Refining a minibinder against a DUF806 family protein

The target is a DUF806 family protein from Lactobacillaceae, and the sequence used here may be one domain of it. Its binding site is made mostly of strands and loops, and it mixes aromatic and aliphatic side chains with charged ones.

Target sequence: MENIKAVKEVLDNMDVLKQIEKRIFLYSIPDEVKPDSNITDILLEESESQPANYGDSEFKDYSESIDVSIFYAIKLPMKMTKLEILLQQCLMVNGFYIQKSNAHYFDPDTKQAIKTLTITRTQDLEQLL

The starting binder is a helical miniprotein of 79 residues: FSGLSQVQRLHLLQRNGPHLPEEFRRKVAEFNEILFRKRDDGEELTPEEKRMIELIYLAIAEGDRAAYDRVMAYLRRVL

A model of the two together, with the target as the first chain:
């Protein structure tokens, strides 16, 4: 399974995310989808991918990174920090280590807090081929 | 703001922001936390705060030097 689809599956089954109203998008948010102050939007985007685990003039693994962008609803039923800690812990349990976690950004148009992070999973080539 | 989508604006901010001076990035982060607290508490933003939000975007996304200088003068004064 591609890493981006695997991340979506993890998010779809994550208990903390079931407590909020959300929309999860792969690759892009369609132009016709407008921000809604009551819905948290989560965008997954492909990032860097590269060979890993070199040896004997070969590589044995492949590393893929996913950019996760969270556009928080204005009225979130829990602290953003609580959601983010639980989300990152669940991703790590599922094999996605946190490569980068950015500070919150304020969107002047929508008034939303925006969180971005980059997650990475390295897989054996046999799993991908 | 411009005709860009929310995601397009985010990408500009992410691409340009890390290259701005450390003091700017740190003070903007502190300012953003104040904005989030006011939003959560239902406190209205001042006209000056609203103006700074616009100037911060111009400084980051468009490289506007005048906007950058005004933001730094403000944030050094209030933070």
């Amino acid at each position: 399974m591609e890493n981006i689809k695997a991340v979506k599956e993890v998010l779809d089954n994550m208990d903390v995310l079931k407590q909020i109203e959300k929309r999860i998008f792969l690759y892009s948010i369609p132009d016709e989808v407008k921000p809604d102050s009551n819905i948290t939007d989560i965008l997954l985007e492909e990032s860097e991918s590269q060979p890993a685990n070199y040896g004997d003039s070969e590589f044995k693994d492949y590393s893929e990174s996913i950019d996760v962008s969270i556009f928080y609803a204005i009225k979130l039923p829990m602290k953003m920090t609580k959601l983010e800690i639980l989300l990152q812990q669940c991703l790590m349990v599922n094999g996605f280590y946190i490569q980068k976690s950015n500070a919150h950004y304020f969107d002047p148009d929508t008034k939303q807090a925006i969180k971005t992070l980059t997650i990475t999973r390295t897989q054996d080539l046999e799993q991908l081929l | 703001f411009s005709g860009l989508s929310q995601v397009q604006r985010l990408h500009l901010l992410q691409r340009n922001g890390p290259h701005l001076p450390e003091e700017f990035r740190r003070k903007v982060a502190e300012f953003n936390e104040i904005l989030f607290r006011k939003r959560d508490d239902g406190e209205e933003l001042t006209p000056e705060e609203k103006r700074m939000i616009e100037l911060i975007y111009l400084a980051i996304a468009e490289g506007d030097r005048a906007a950058y200088d005004r933001v730094m003068a403000y944030l050094r004064r209030v933070l």

The binder's first helix lays Val7, Leu10 and Leu13 against target residues including Leu43, Phe71 and Tyr105, while its second and third helices meet the target around Phe106. Each candidate is made from the best design so far, called the reference, and is compared with it. All structures and outcomes here are model predictions, and experiments might show something different.

The first candidate changes phenylalanine 1 to leucine and arginine 9 to tyrosine. It is predicted to bind worse than the starting design. The binder's Phe1 rests on target Pro108, whereas leucine only grazes target Asp109. In the first helix, Arg9 forms salt bridges with target Asp107 and Asp109, and the uncharged tyrosine finds no lasting partner. Losing that charge pairing is a likely cause, although either substitution could contribute.

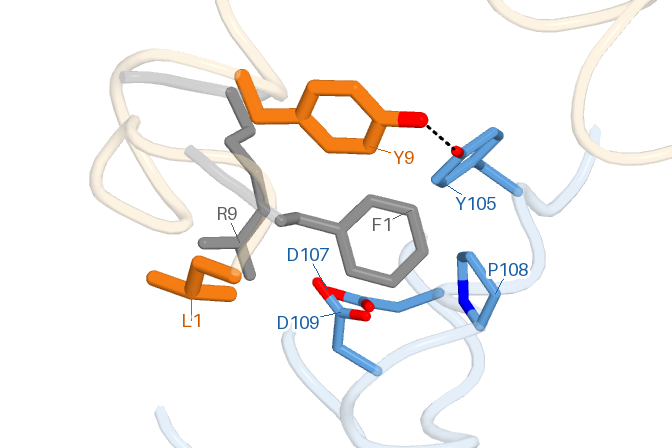
Arginine 9 to tyrosine and phenylalanine 1 to leucine, with old side chains in gray, new ones in orange, and target Tyr105, Asp107, Pro108 and Asp109 in blue. Only one of the repeated predictions is pictured each time, with dashes for its possible hydrogen bonds; a bond that most other predictions lack is treated as absent in the text.

Changing leucine 13 to aspartate and leucine 35 to isoleucine gives a candidate predicted to bind far worse. In the reference, these leucines lie against target Tyr105 and Phe106, from the first and second helix respectively. The candidate cannot be placed reliably on the target, so its contacts are unknown, but both substitutions alter side chains that cover aromatic rings.

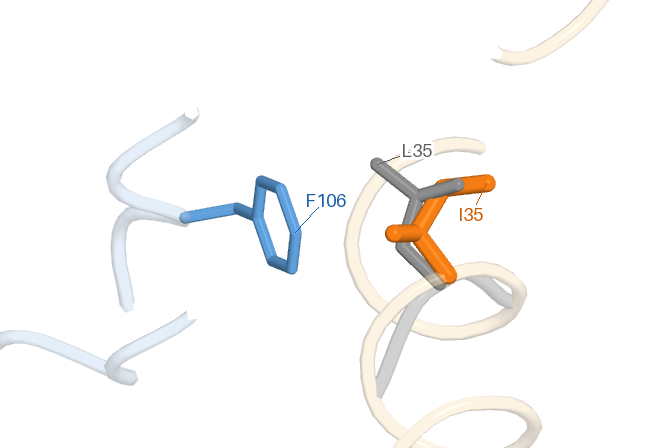
Leucine 35 to isoleucine beside target Phe106, with the candidate laid onto the reference pose.

With leucine 13 to aspartate alone, the design is predicted to bind worse. Its placement is again uncertain. Aspartate is costly to shield from water and is probably a poor neighbor for the ring of target Tyr105. The decline is smaller than for the pair, which suggests that isoleucine at binder position 35 adds harm of its own in that combination.

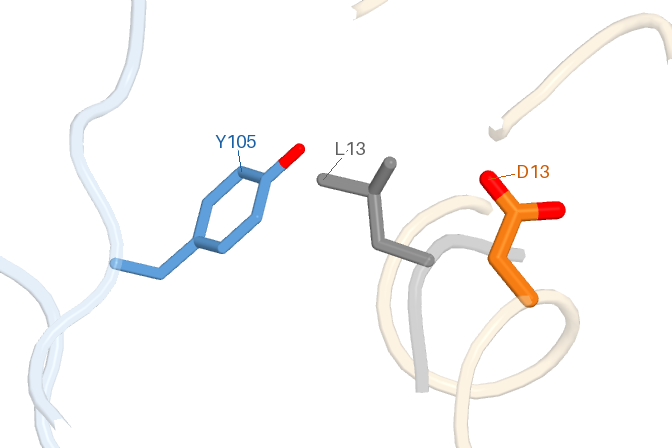
Leucine 13 to aspartate beside target Tyr105, with the candidate laid onto the reference pose.

The next candidate combines phenylalanine 1 to aspartate with leucine 10 to phenylalanine, and it is predicted to bind worse. Binder position 1 gives up target Pro108 and brings a negative charge close to target Asp109. At position 10, the larger ring keeps target Ile114 and Thr116 but trades Phe71 for Tyr105. Charge repulsion and altered packing are both plausible causes.

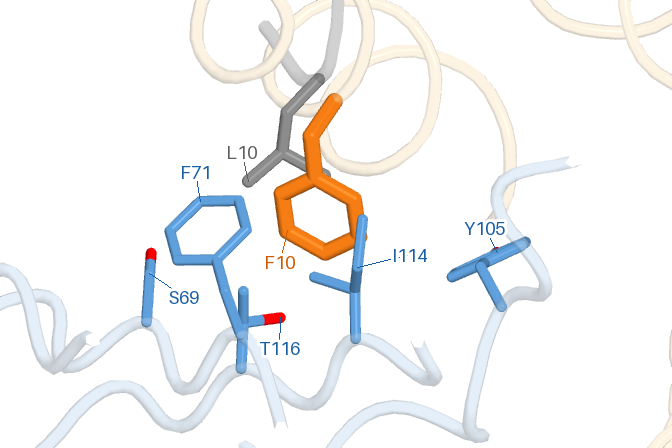
Leucine 10 to phenylalanine among target Ser69, Phe71, Tyr105, Ile114 and Thr116.

Glutamine 14 to tyrosine leaves predicted binding about the same. This first-helix glutamine touches and hydrogen bonds to target Thr116. Tyrosine still touches Thr116, reaches target Lys100 and Asn102, and hydrogen bonds to target Thr118. Meanwhile, binder Gln6 loses its bond to target Thr110 and binder Val7 leaves target Ile29, so gains and losses may cancel. The starting design remains the reference.

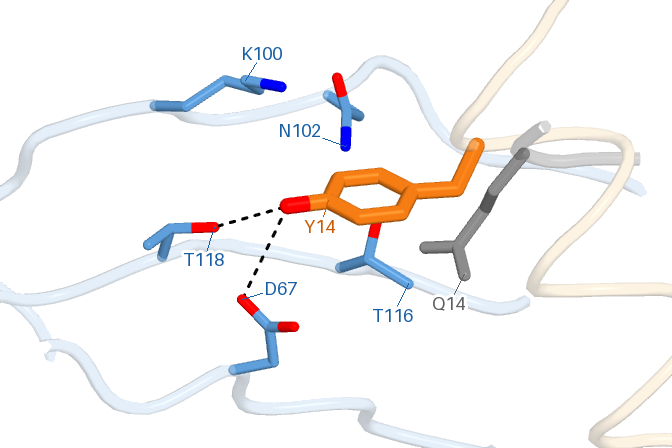
Glutamine 14 to tyrosine near target Asp67, Lys100, Asn102, Thr116 and Thr118.

A candidate carrying glutamine 6 to arginine and arginine 9 to lysine is predicted to bind better. In the first helix, Gln6 lies against target Phe71 and hydrogen bonds to target Asp107, Thr110 and Gln112. Arginine keeps Phe71 and Gln112, reaches target Pro35 and forms a salt bridge with target Asp41, despite approaching the positive target Arg23. Binder Lys9 preserves the bridges to target Asp107 and Asp109. The added charge pair is a reasonable explanation, though neither substitution is tested alone. Both carry forward in the new reference.

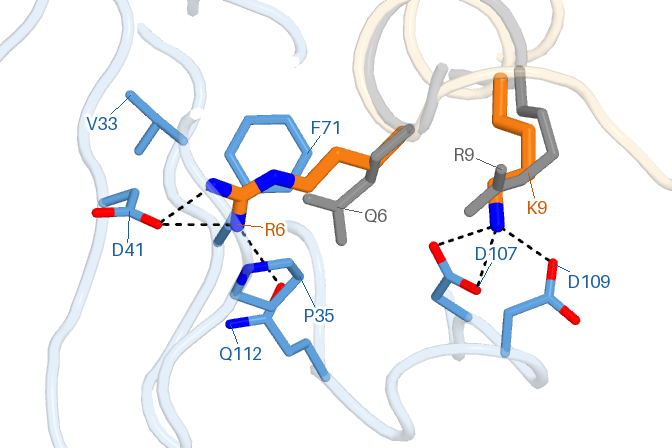
Glutamine 6 to arginine and arginine 9 to lysine, with target Pro35, Asp41, Phe71, Asp107, Asp109 and Gln112.

When valine 7 to phenylalanine is paired with arginine 39 to glutamate, the design is predicted to bind far worse. In the reference, binder Val7 fits against target Ile29 and Leu43. Arg39, in the second helix, touches target Ile74 and Lys111 and hydrogen bonds to the latter's backbone. No dependable complex emerges for the candidate. A bulky ring may crowd the valine's place, and glutamate cannot donate arginine's hydrogen bond, but the blame cannot be divided.

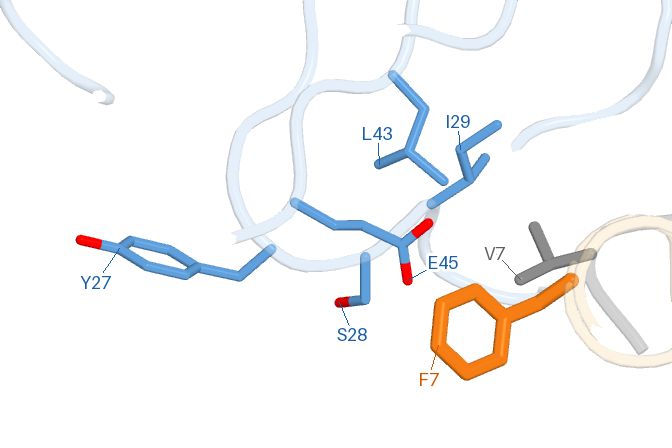
Valine 7 to phenylalanine near target Tyr27, Ser28, Ile29, Leu43 and Glu45.

Arginine 6 to proline, together with leucine 13 to methionine, makes predicted binding worse. Proline retains only target Phe71, losing the salt bridge to target Asp41, the hydrogen bond to Gln112 and the contact with Pro35. Methionine still lies against target Tyr105. The contacts therefore point toward binder position 6, without proving it responsible.

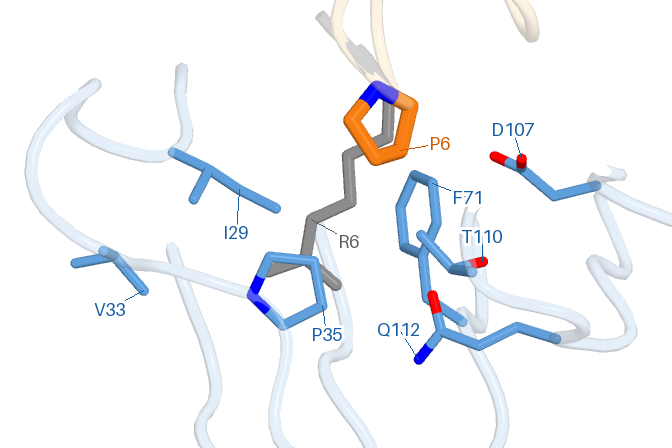
Arginine 6 to proline among target residues including Pro35, Phe71 and Gln112.

Another candidate changes arginine 6 to methionine and asparagine 32 to valine. It is predicted to bind far worse, and its position on the target is unresolved. Methionine has no charge to offer target Asp41. In the second helix, the reference's Asn32 touches target Phe106 and hydrogen bonds to the backbone of target His104, a bond that a valine side chain cannot make. Removing polar anchors from both helices may explain the large decline.

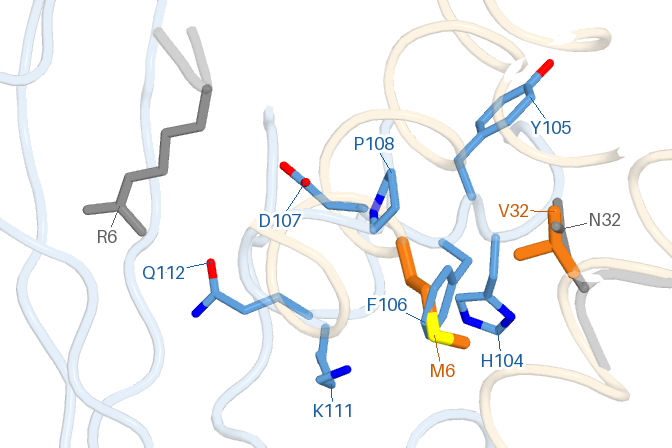
Arginine 6 to methionine and asparagine 32 to valine, laid onto the reference pose near target residues including His104, Phe106 and Gln112.

After serine 5 to aspartate, the design is predicted to bind about as well as the reference. This loop serine only brushes target Asp31. Aspartate puts a like charge nearby with no evident cost, perhaps because water screens charges at the edge of the interface. The substitution is not kept.

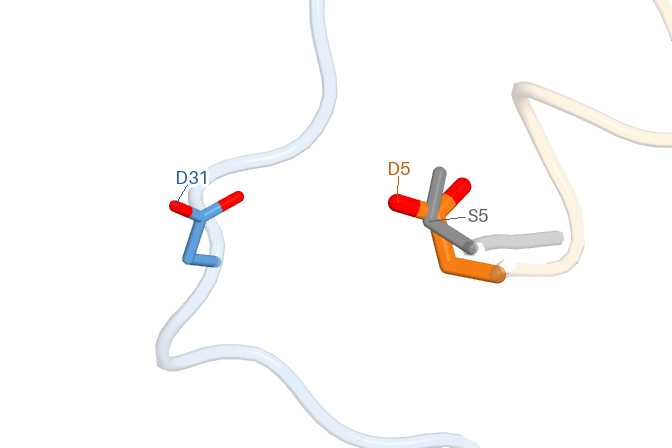
Serine 5 to aspartate beside target Asp31.

Leucine 10 to glutamine and leucine 35 to phenylalanine yield a candidate predicted to bind worse. Binder Gln10 keeps the leucine's neighbors, adds target Ile114 and hydrogen bonds to target Ser69, while binder Phe35 stays against target Phe106. Binder Gln14 also gains hydrogen bonds, though binder Tyr57 loses target Pro108. The contacts do not readily explain the result. New hydrogen bonds often merely replace bonds to water, so they need not be a gain.

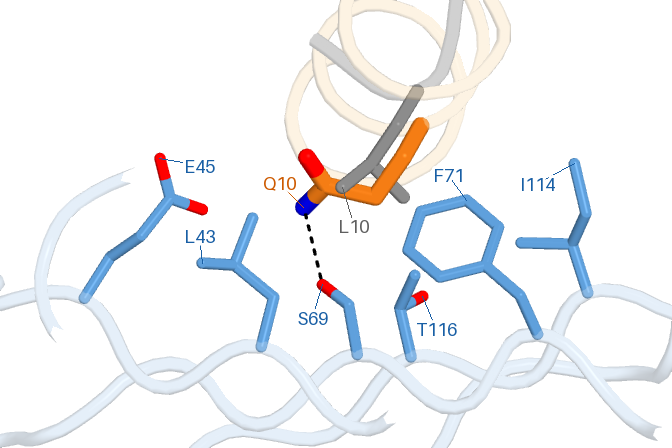
Leucine 10 to glutamine among target Leu43, Glu45, Ser69, Phe71, Ile114 and Thr116.

With the single substitution lysine 50 to glutamate, the design is predicted to bind far better. The lysine, in the third helix, has no stable contact with the target, whereas glutamate lies against target Lys111. No salt bridge is modelled between them, but replacing a positive charge with a negative one near a lysine plausibly improves the electrostatic fit. Contacts also shift farther away, with binder Leu10 regaining target Ile114 and binder Gln14 its hydrogen bond to target Thr116. This candidate becomes the reference.

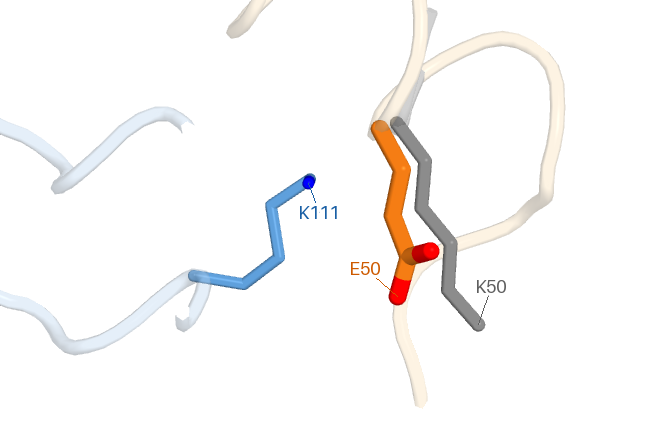
Lysine 50 to glutamate beside target Lys111, with the old binder laid onto the new pose.

Changing glutamate 50 to arginine makes predicted binding far worse. Like the earlier lysine, arginine settles on no target residue, and the contact with target Lys111 disappears. Binder Phe1 also loses target Pro108 and Asp109, and binder Leu10 loses target Ile114. This supports a preference for negative over positive charge at position 50, at least in this reference.

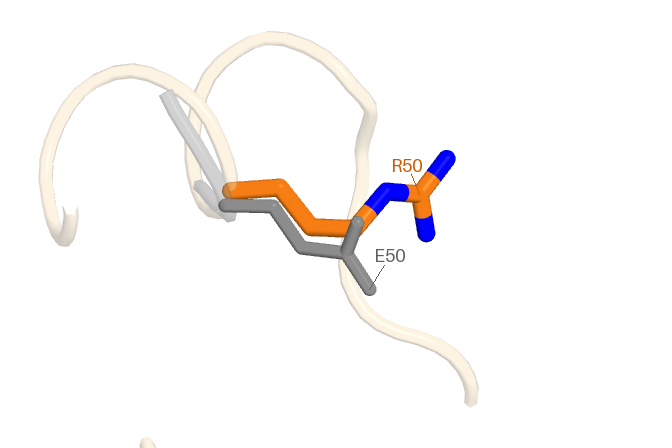
Glutamate 50 to arginine, with the old binder laid onto the new pose and no target residue close enough to draw.

The next candidate changes leucine 4 to proline and leucine 45 to phenylalanine, both in loops, and is predicted to bind better. Binder position 4 has no persistent target contact before or after. At position 45, leucine scarcely reaches target Phe106, while phenylalanine sits against it. Aromatic packing may help, and proline may stiffen the loop before the first helix, but their shares cannot be separated. Both substitutions enter the reference.

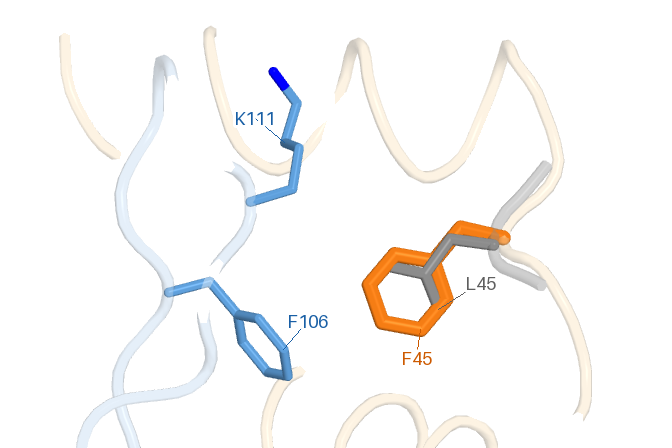
Leucine 45 to phenylalanine near target Phe106 and Lys111.

Lysine 9 to arginine with arginine 51 to glutamate brings no clear change in predicted binding. Either basic residue at binder position 9 bridges to target Asp107 and Asp109, which suggests that the charge matters more than the group carrying it. Position 51, in the third helix, holds no steady contact in either form. The reference stays as it is.

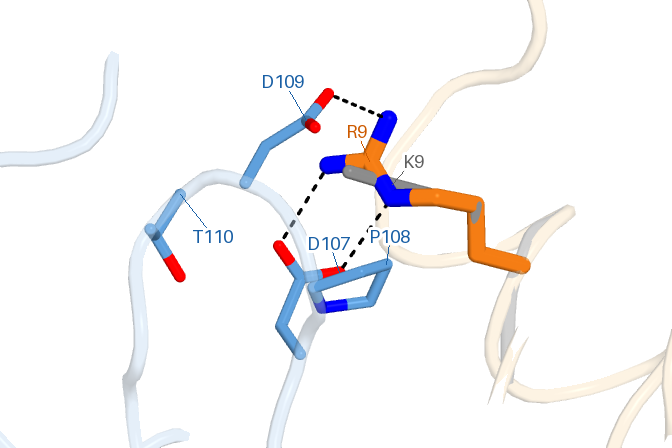
Lysine 9 to arginine beside target Asp107, Pro108, Asp109 and Thr110.

A candidate with aspartate 41 to tryptophan and phenylalanine 45 to tryptophan is predicted to bind about equally well. The binder's own Asp41, in the second helix, exchanges a salt bridge with target Lys79 for packing against that residue. Binder Trp45 keeps target Phe106 and reaches target Lys111, which binder Glu50 no longer touches. The larger rings seem to swap one interaction for another, and neither is kept.

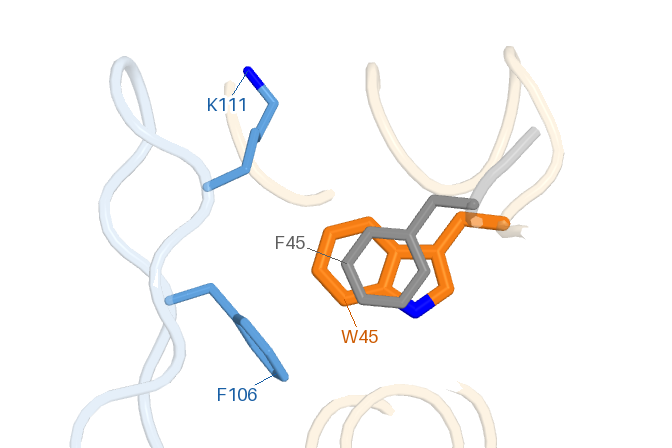
Phenylalanine 45 to tryptophan near target Phe106 and Lys111.

Combining arginine 39 to leucine with glutamate 50 to arginine leaves predicted binding roughly unchanged. Binder Leu39 loses the hydrogen bond to the backbone of target Lys111, but keeps target Met80 and adds Phe106. Binder Arg50 now lies against target Lys111. Since arginine at 50 is so costly on its own in the earlier reference, either leucine compensates or the intervening loop substitutions make the position more tolerant, and the contacts do not settle the matter. Neither substitution carries forward.

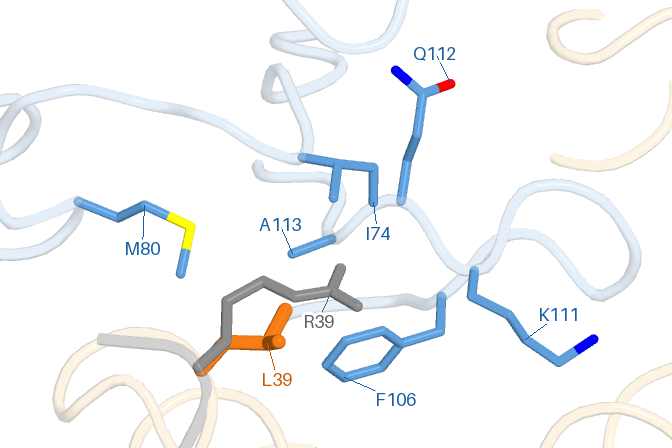
Arginine 39 to leucine among target Ile74, Met80, Phe106, Lys111, Gln112 and Ala113.

With valine 7 to tyrosine and aspartate 40 to leucine, the design is predicted to bind far worse. Binder Tyr7 keeps target Leu43 but loses Ile29 and Phe71, and it hydrogen bonds to target Glu45 while binder His11 stops doing so. In the second helix, Asp40 makes hydrogen bonds with target Lys79, Met80 and Thr81. Leucine loses all of them and simply touches target Met78 and Lys79. Both the lost polar network and the bulk at position 7 could matter.

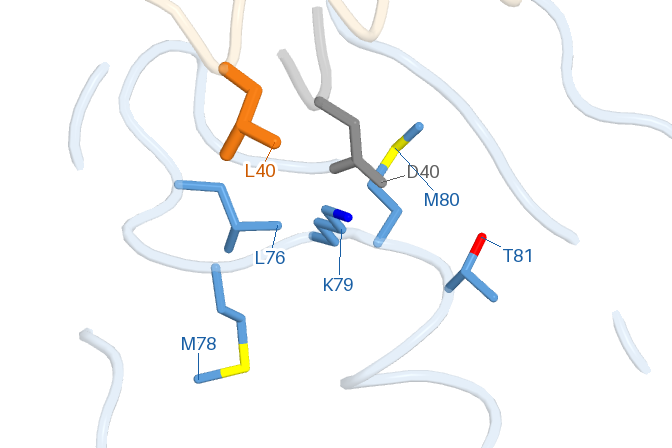
Aspartate 40 to leucine near target Leu76, Met78, Lys79, Met80 and Thr81.

Leucine 13 to serine gives a candidate predicted to bind much like the reference, which it does not replace. Serine makes no lasting contact, and binder positions 13 and 14 both let go of target Tyr105. That packing appears dispensable here, so the earlier decline with aspartate may reflect its charge more than the missing leucine, although the two backgrounds differ.

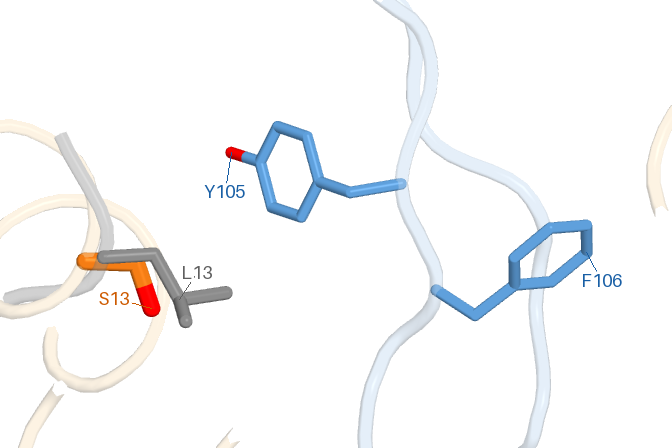
Leucine 13 to serine beside target Tyr105 and Phe106.

The best design overall carries leucine 4 to proline, glutamine 6 to arginine, arginine 9 to lysine, leucine 45 to phenylalanine and lysine 50 to glutamate. It is predicted to bind far better than the starting design, and its interface is modelled with confidence.

Final sequence: FSGPSRVQKLHLLQRNGPHLPEEFRRKVAEFNEILFRKRDDGEEFTPEEERMIELIYLAIAEGDRAAYDRVMAYLRRVL

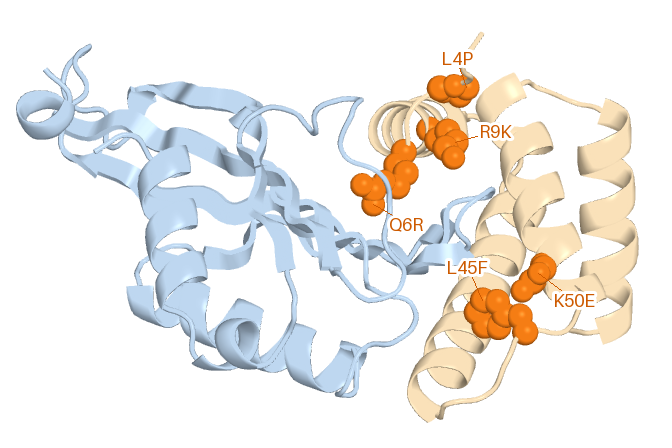
The whole final complex, with the target in pale blue, the binder in pale orange and the side chains that differ from the start as orange spheres.

The predictions favor a binder that surrounds compact hydrophobic packing with matching charges. On the first helix, this means arginine at 6 for target Asp41, and lysine or arginine at 9 for target Asp107 and Asp109. Valine at 7 and leucine at 10 cover the target's Ile29, Leu43, Phe71 and Ile114. Binder Leu35, Phe45 and Ile53 gather around target Phe106, while the polar binder residues Asn32 and Asp40 hydrogen bond to the target's backbone. Near target Lys111, the predictions favor glutamate at 50, alongside the salt bridge from binder Glu54.

They disfavor aspartate at 13 and, depending on the surrounding sequence, a positive charge at 50. With less certainty, because the substitutions come in pairs, they also argue against aromatic rings at 7 or 10, glutamine at 10, replacing the leucine at 35, removing the positive charge at 6 or 9, reversing it at 39, and putting hydrophobic side chains at 32 or 40.